Sequence edits to a minibinder against a Hymenobacter MG10 domain-containing protein

The target was a bacterial alpha-2-macroglobulin MG10 domain-containing protein from Hymenobacter, possibly a single domain of it.

Target sequence: MQLQRQLFRERRTAAGPVLEPLTPAKPLRVGEVLVVRLTLRTDRTLEYVHLKDQRAAGLELISQVSGYRYQGGLGYYESPRDAATNFFMGELPKGTHVFEYRLRAAQSGDFSGGLSQIQCLYASEFTSHSAGQRLQIGSN

Starting minibinder sequence: NRRMSEFERDIREAIKELLERLEKKGFDPEYLRLMRRAIRSGDVKYMFEVMEEVMAAAMEEESQ

Computed backbone of the complex, before any changes:
């Protein structure tokens, strides 16, 4: 089981929205939209899976999107909370799964990025995260 | 185990949220009772199974 978190700025262009990696020269700024991409790889089908992605304190939900989702043959319940977004799935098939969700930069500062973790009822707990990673948010 | 307690708490809160939303919409009382039973049970497996069954039914009704 491997879990990777990538963060992108969503920027509008004449051709539509594009995802742009963050750099020290172009940090996320208040008012901008951040896309969180969680990539999960498993070599076996897992059951009763909980994925939890903690967020930096300077980020806020754009809209509360609690509900059942069905994408790419995977059904899951997405439950956004104040400090983390949770994903629940009764079955996670073997393979690679991508979850994306959006946040808005609400406050400038230097923040801890938080932990992203996955666990299953009948398997040893795993943690794959960028907990030591900082997120810079500039003022606009 | 602290992670198992957190796991149980997080799924319980998710089912409570779903229950409240469906209750406001007047969803089938049998499913509402099933969700309440799952919440009281503290059984993570049962809570997952009930959540999926109820959400599938709710999504089917919304597509009509």

All structures and effects on binding described here were computational predictions, and none was measured.

Introducing M4L+F7M+M59A was predicted to raise binding. In binder helix 1, L4 lost the methionine's contact with target L121, while M7 stayed against target H50 and Q119 but left C120 and L121. In helix 3, A59 only grazed target Y68, where the methionine had rested. Binder D10 gained target N86, but the mostly reduced contacts did not explain the improvement. This candidate became the parent.

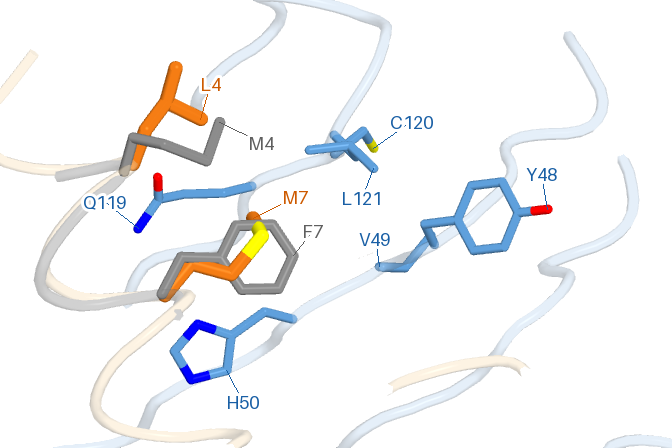
F7M and M4L near target H50, Q119 and L121, with old side chains in gray, new ones in orange and target residues in blue. Only one of the repeated predictions is pictured each time, with dashes for its possible hydrogen bonds; only those that persist from model to model count as bonds in the text.

In mutant D10L+M51I+M55N, predicted binding was greatly diminished. Leucine at helix 1 position 10 gave up the salt bridge to target K52 and scarcely reached H50, N86 and F88. In helix 3, I51 kept target Y77 but lost F88, while N55 retained target Y68 and Y77. The lost charge pair may have contributed, and the parent was kept.

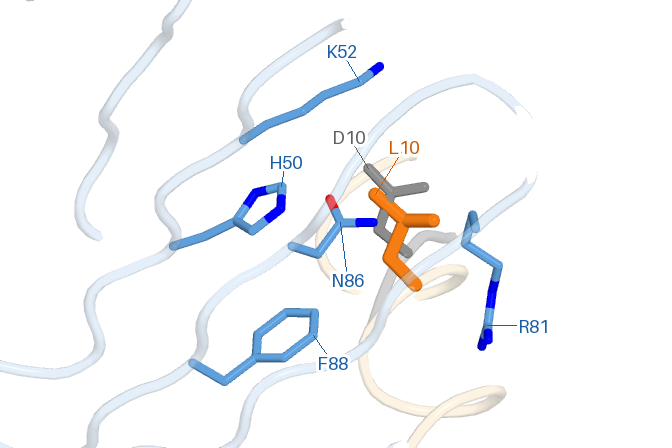
D10L beside target H50, K52, N86 and F88.

The E52T candidate was modelled to bind more strongly than the parent. The helix 3 glutamate had hydrogen-bonded to the backbone of target G90, which the shorter threonine only brushed. The contacts offered no clear reason for the gain. E52T was carried forward.

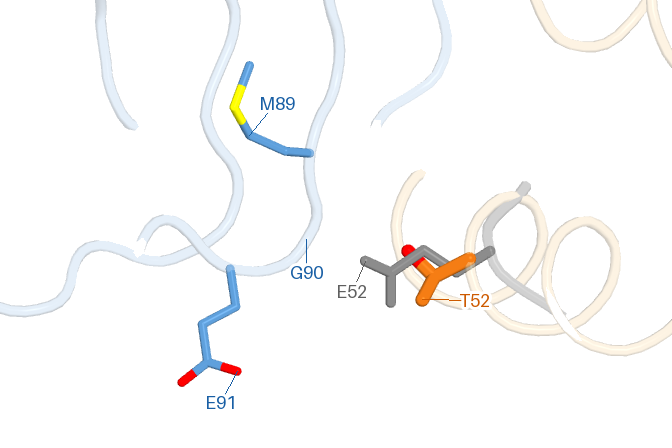
E52T beside target M89, G90 and E91.

With K45I, the predicted interaction was disfavoured. The helix 3 lysine had lain against target Y48 and Y122, and isoleucine kept both while adding L121. The extra contact did not account for the decline, although a flexible, charged side chain may suit this site better. The edit was dropped.

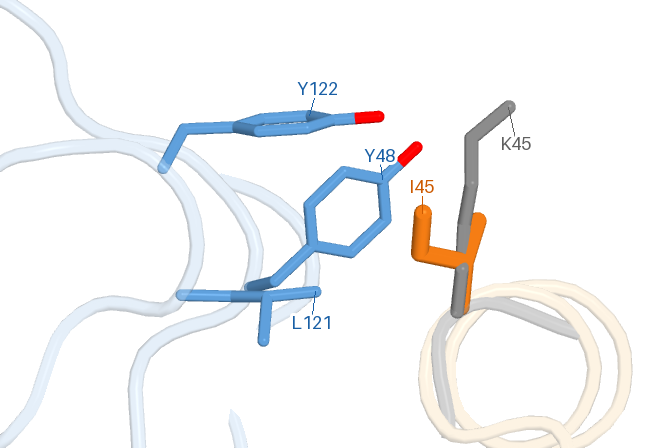
K45I near target Y48, L121 and Y122.

Introducing D10E+A14I was expected to lower binding sharply. In helix 1, the longer E10 left target H50 and K52, bonding instead with S79 and R81. Binder I14 added target S79 to the alanine's contacts with Y77 and F88. Meanwhile, binder E17 lost hydrogen bonds to target S66 and S79, and binder L18 lost target Y68, suggesting that the added bulk displaced the helix. Neither edit was kept.

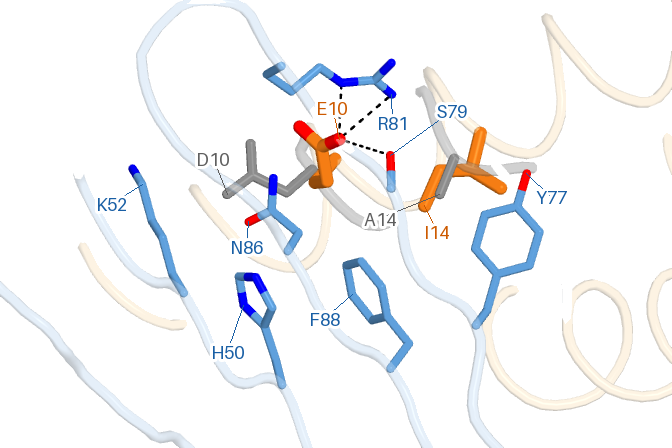
D10E and A14I near target K52, Y77, S79, R81 and F88.

Mutant I11V+A14H+E62Q showed greatly diminished predicted binding and was set aside. In the parent, helix 1 residues I11 and A14 met target F88, A14 also met Y77, and helix 3 residue E62 hydrogen-bonded to target Y68. The candidate could not be placed reliably, leaving its contacts unknown. Histidine may have been too large for the alanine's position.

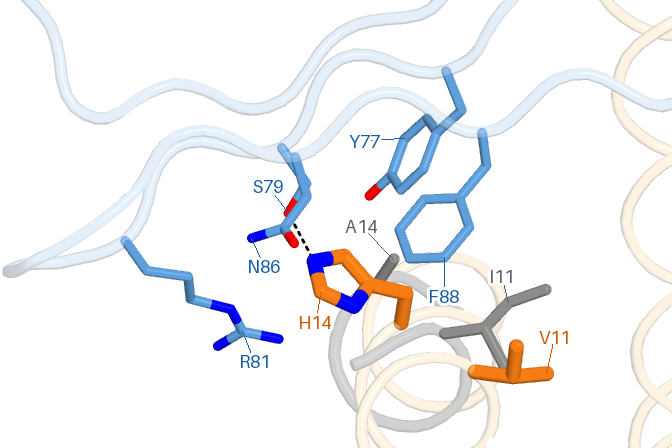
A14H and I11V with target Y77, S79 and F88.

The I11L+L18W candidate was computed to bind more strongly than the parent. In helix 1, L11 preserved the contact with target F88, and W18 lay against target Y68 and Y77 as leucine had, though without the backbone hydrogen bond to Y77. Binder R21 gained contact with target S66 and a hydrogen bond to Y77, and binder M51 reached target M89. Binder E17, M55 and E62 lost interactions with target S79, Y77 and Y68, respectively. The broad indole ring plausibly suited the tyrosines, but neither edit was tested alone. Both entered the parent.

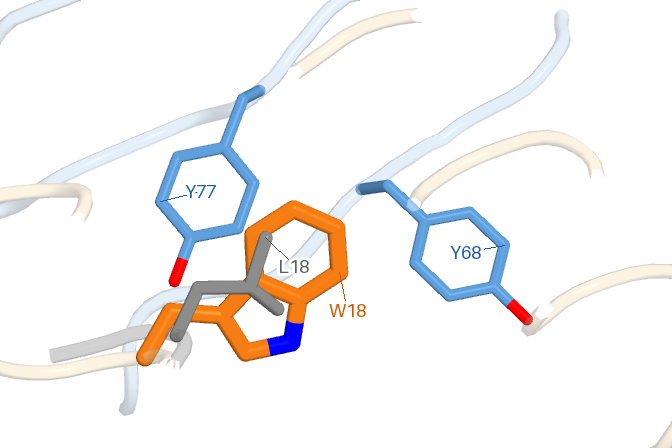
L18W beside target Y68 and Y77.

With E6L, the predicted interaction was essentially unaffected. The helix 1 glutamate had formed a salt bridge with target K52, whereas leucine made no lasting contact. Binder E13 also lost its bridge to target R81, so both charge pairs appeared dispensable. The parent remained unchanged.

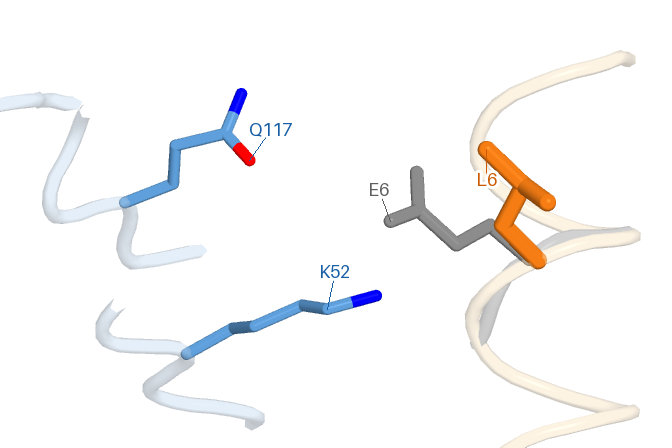
E6L with target K52 and Q117.

Introducing M7I+F48H was predicted to lower binding. In helix 1, I7 kept target H50 and Q119 but lost L121, which M7 reached in this parent. In helix 3, H48 kept target Y48 and F88 but lost V49 and M89. A smaller, more polar ring probably covered this hydrophobic patch less well, although M7I may have shared the cost. The pair was discarded.

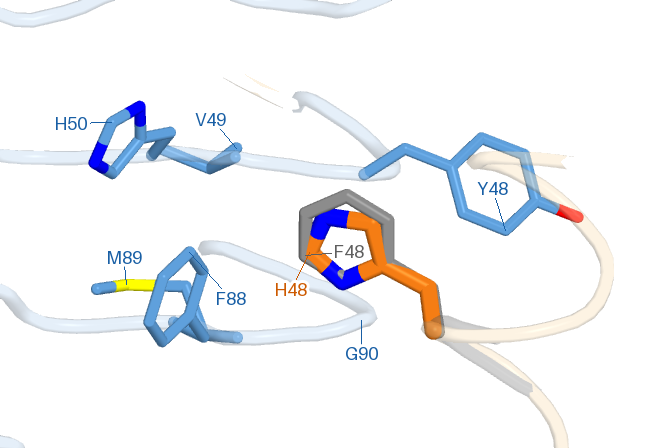
F48H among target Y48, V49, F88 and M89.

For mutant E17W+W18E+K45F, computed binding was much diminished. Binder W17 lay against target V65 and S66, where glutamate had only skimmed S66, and binder F45 added target L121 and Y122 to Y48. However, binder E18 lost target Y68 while hydrogen-bonding to Y77, and binder R21 lost its hold on target S66 and Y77. Replacing the indole with a charge may have outweighed the new aromatic contacts. The parent was retained.

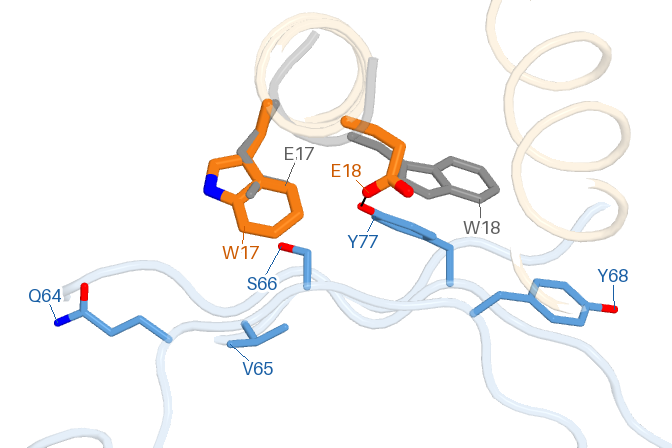
E17W and W18E near target V65, S66, Y68 and Y77.

The M55F candidate was modelled to bind far more weakly than the parent and was dropped. The helix 3 methionine had fitted against target Y68, Y70, G75 and Y76, of which phenylalanine kept only Y68. Hydrogen bonds from binder R21 to target Y77 and from the binder A56 backbone to target Y70 also disappeared. The rigid ring presumably could not follow a surface that accommodated flexible methionine.

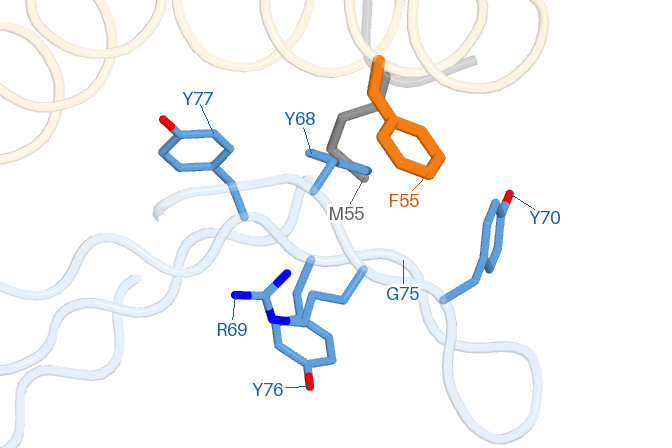
M55F among target Y68, Y70, G75 and Y76.

With R3M+K45Y+F48M, the predicted interaction was strongly disfavoured. In helix 1, M3 kept target F126 and added Q119, including a backbone hydrogen bond. In helix 3, Y45 exchanged target Y48 for L121 and Y122, M48 lost target V49, and M51 lost target M89. Looser packing around binder position 48 was a possible cause, though it was not isolated. None of the edits was kept.

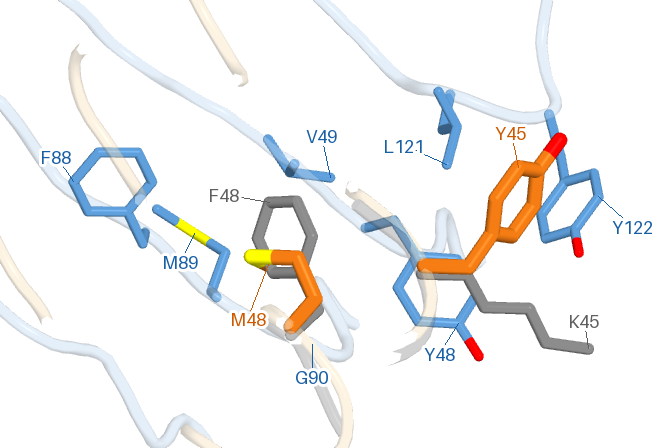
F48M and K45Y near target Y48, V49, M89 and Y122.

Introducing D10Y+A14F+E62I was expected to lower binding greatly, and the candidate was rejected. No dependable bound arrangement emerged. The edits removed the binder carboxylates that had engaged target K52 and Y68, and put a large ring where alanine had met target Y77 and F88. Crowding along helix 1 was one plausible explanation.

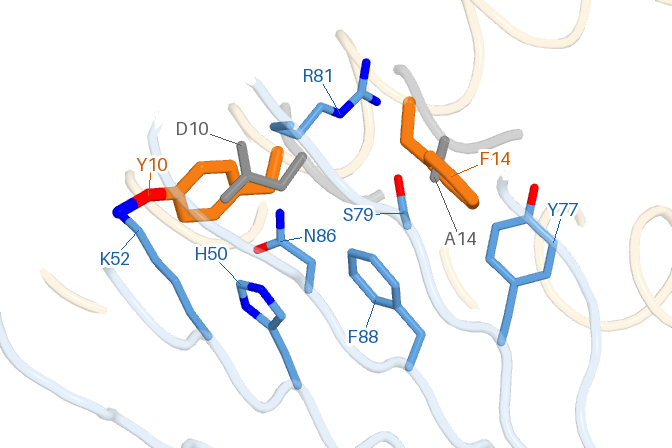
D10Y and A14F with target K52, Y77 and F88.

In mutant R21S, predicted binding was diminished. The helix 1 arginine had rested on target S66 and hydrogen-bonded to its backbone and to Y77. Serine made no persistent contact, probably being too short to span the gap, and arginine was retained.

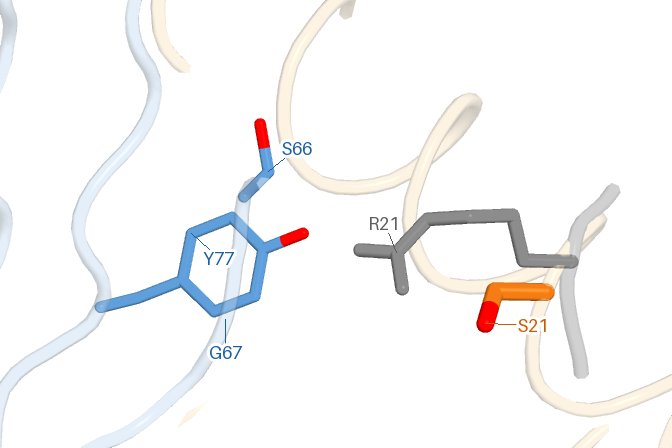
R21S near target S66, G67 and Y77.

The D10G+E13L candidate was computed to bind more weakly than the parent and was not kept. Binder G10 lost target H50, N86 and the K52 salt bridge, only brushing F88. Binder L13 still touched target R81 but could not pair with its charge. Since the E13 bridge had vanished harmlessly with E6L, position 10 seemed the likelier cause, and glycine may also have destabilized helix 1.

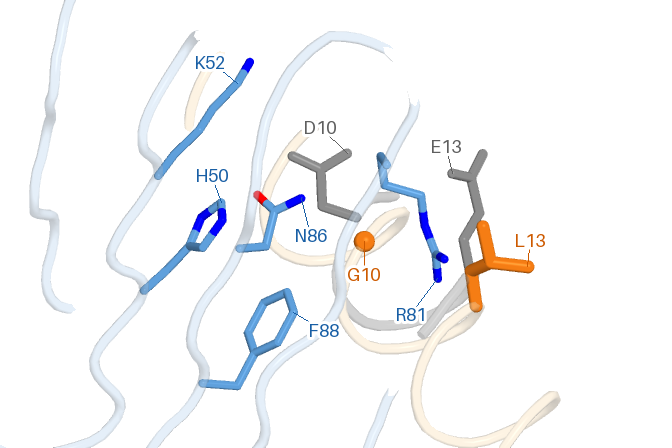
D10G and E13L near target H50, K52, R81 and N86.

With K45R, the modelled interaction was largely unaffected. Arginine kept the lysine's contact with target Y48 and added Y122. Together with K45I, this suggested that a long, positively charged side chain suited the position. Lysine stayed in the parent.

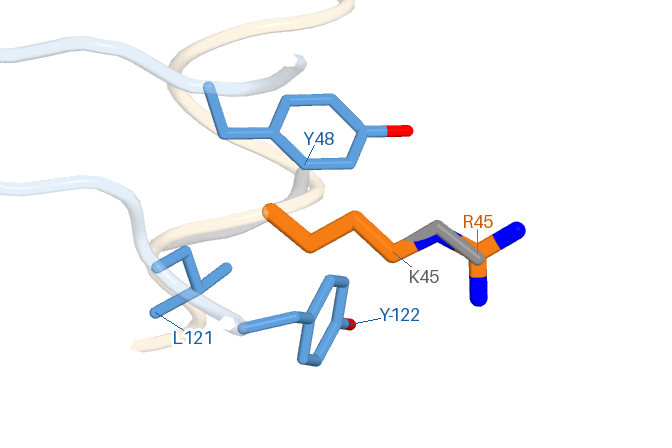
K45R beside target Y48, L121 and Y122.

Introducing R3W+K45L+F48V was predicted to lower binding severely, and no reliable complex was obtained. In the parent, binder R3 had met target F126, binder K45 target Y48, and binder F48 target Y48, V49, F88 and M89. Valine may have been too small for that patch, but the edits could not be separated. All were discarded.

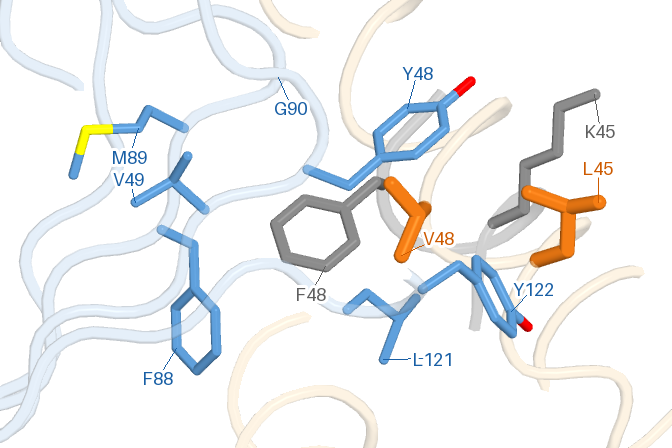
F48V and K45L with target Y48, V49, F88 and M89.

In mutant E13M+M51L, predicted binding was roughly preserved. In helix 1, M13 replaced the salt bridge to target R81 with a glancing contact. In helix 3, L51 kept target Y77 but lost F88 and M89. These losses appeared tolerable together, but the candidate did not replace the parent.

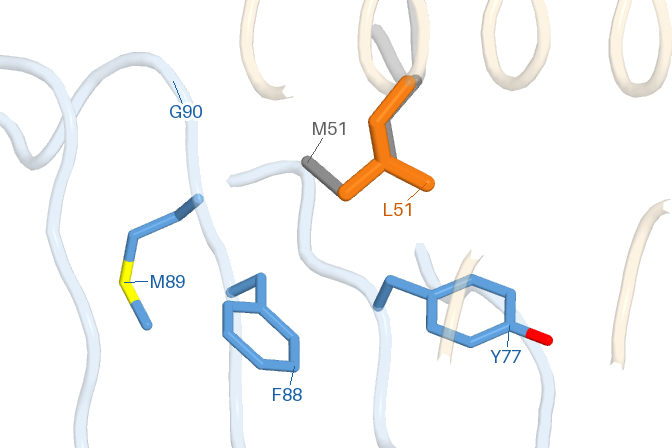
M51L near target Y77, F88 and M89.

The best design overall carried M4L+F7M+I11L+L18W+E52T+M59A. It had a confidently modelled interface and was predicted to bind far better than the starting design.

Final sequence: NRRLSEMERDLREAIKEWLERLEKKGFDPEYLRLMRRAIRSGDVKYMFEVMTEVMAAAAEEESQ

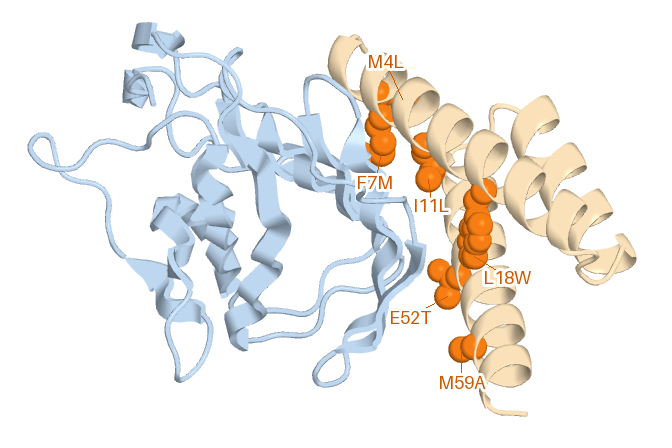
The final complex, with the target in pale blue, the binder in pale orange and side chains that differ from the start as orange spheres.

Overall, the predictions favoured a binder whose helices 1 and 3 covered the target's aromatic strand surface with closely fitted side chains. This meant phenylalanine at binder position 48 against target Y48, V49, F88 and M89, flexible methionine at 55 beside target Y68 and Y70, and tryptophan at 18 against target Y68 and Y77, accompanied by leucine at 11. Small alanine at 14 suited the approach to target Y77 and F88. The favoured polar anchors were aspartate at 10, paired with target K52, and arginine at 21, reaching target S66 and Y77, while position 45 accepted lysine or arginine. Of these preferences, only those at 21, 45 and 55 rested on single edits.

The salt bridges from binder positions 6 and 13 appeared optional. The predictions disfavoured candidates that enlarged position 14, replaced binder D10 or F48, shortened R21, or placed an acid at 18, a hydrophobic residue at 45 or phenylalanine at 55.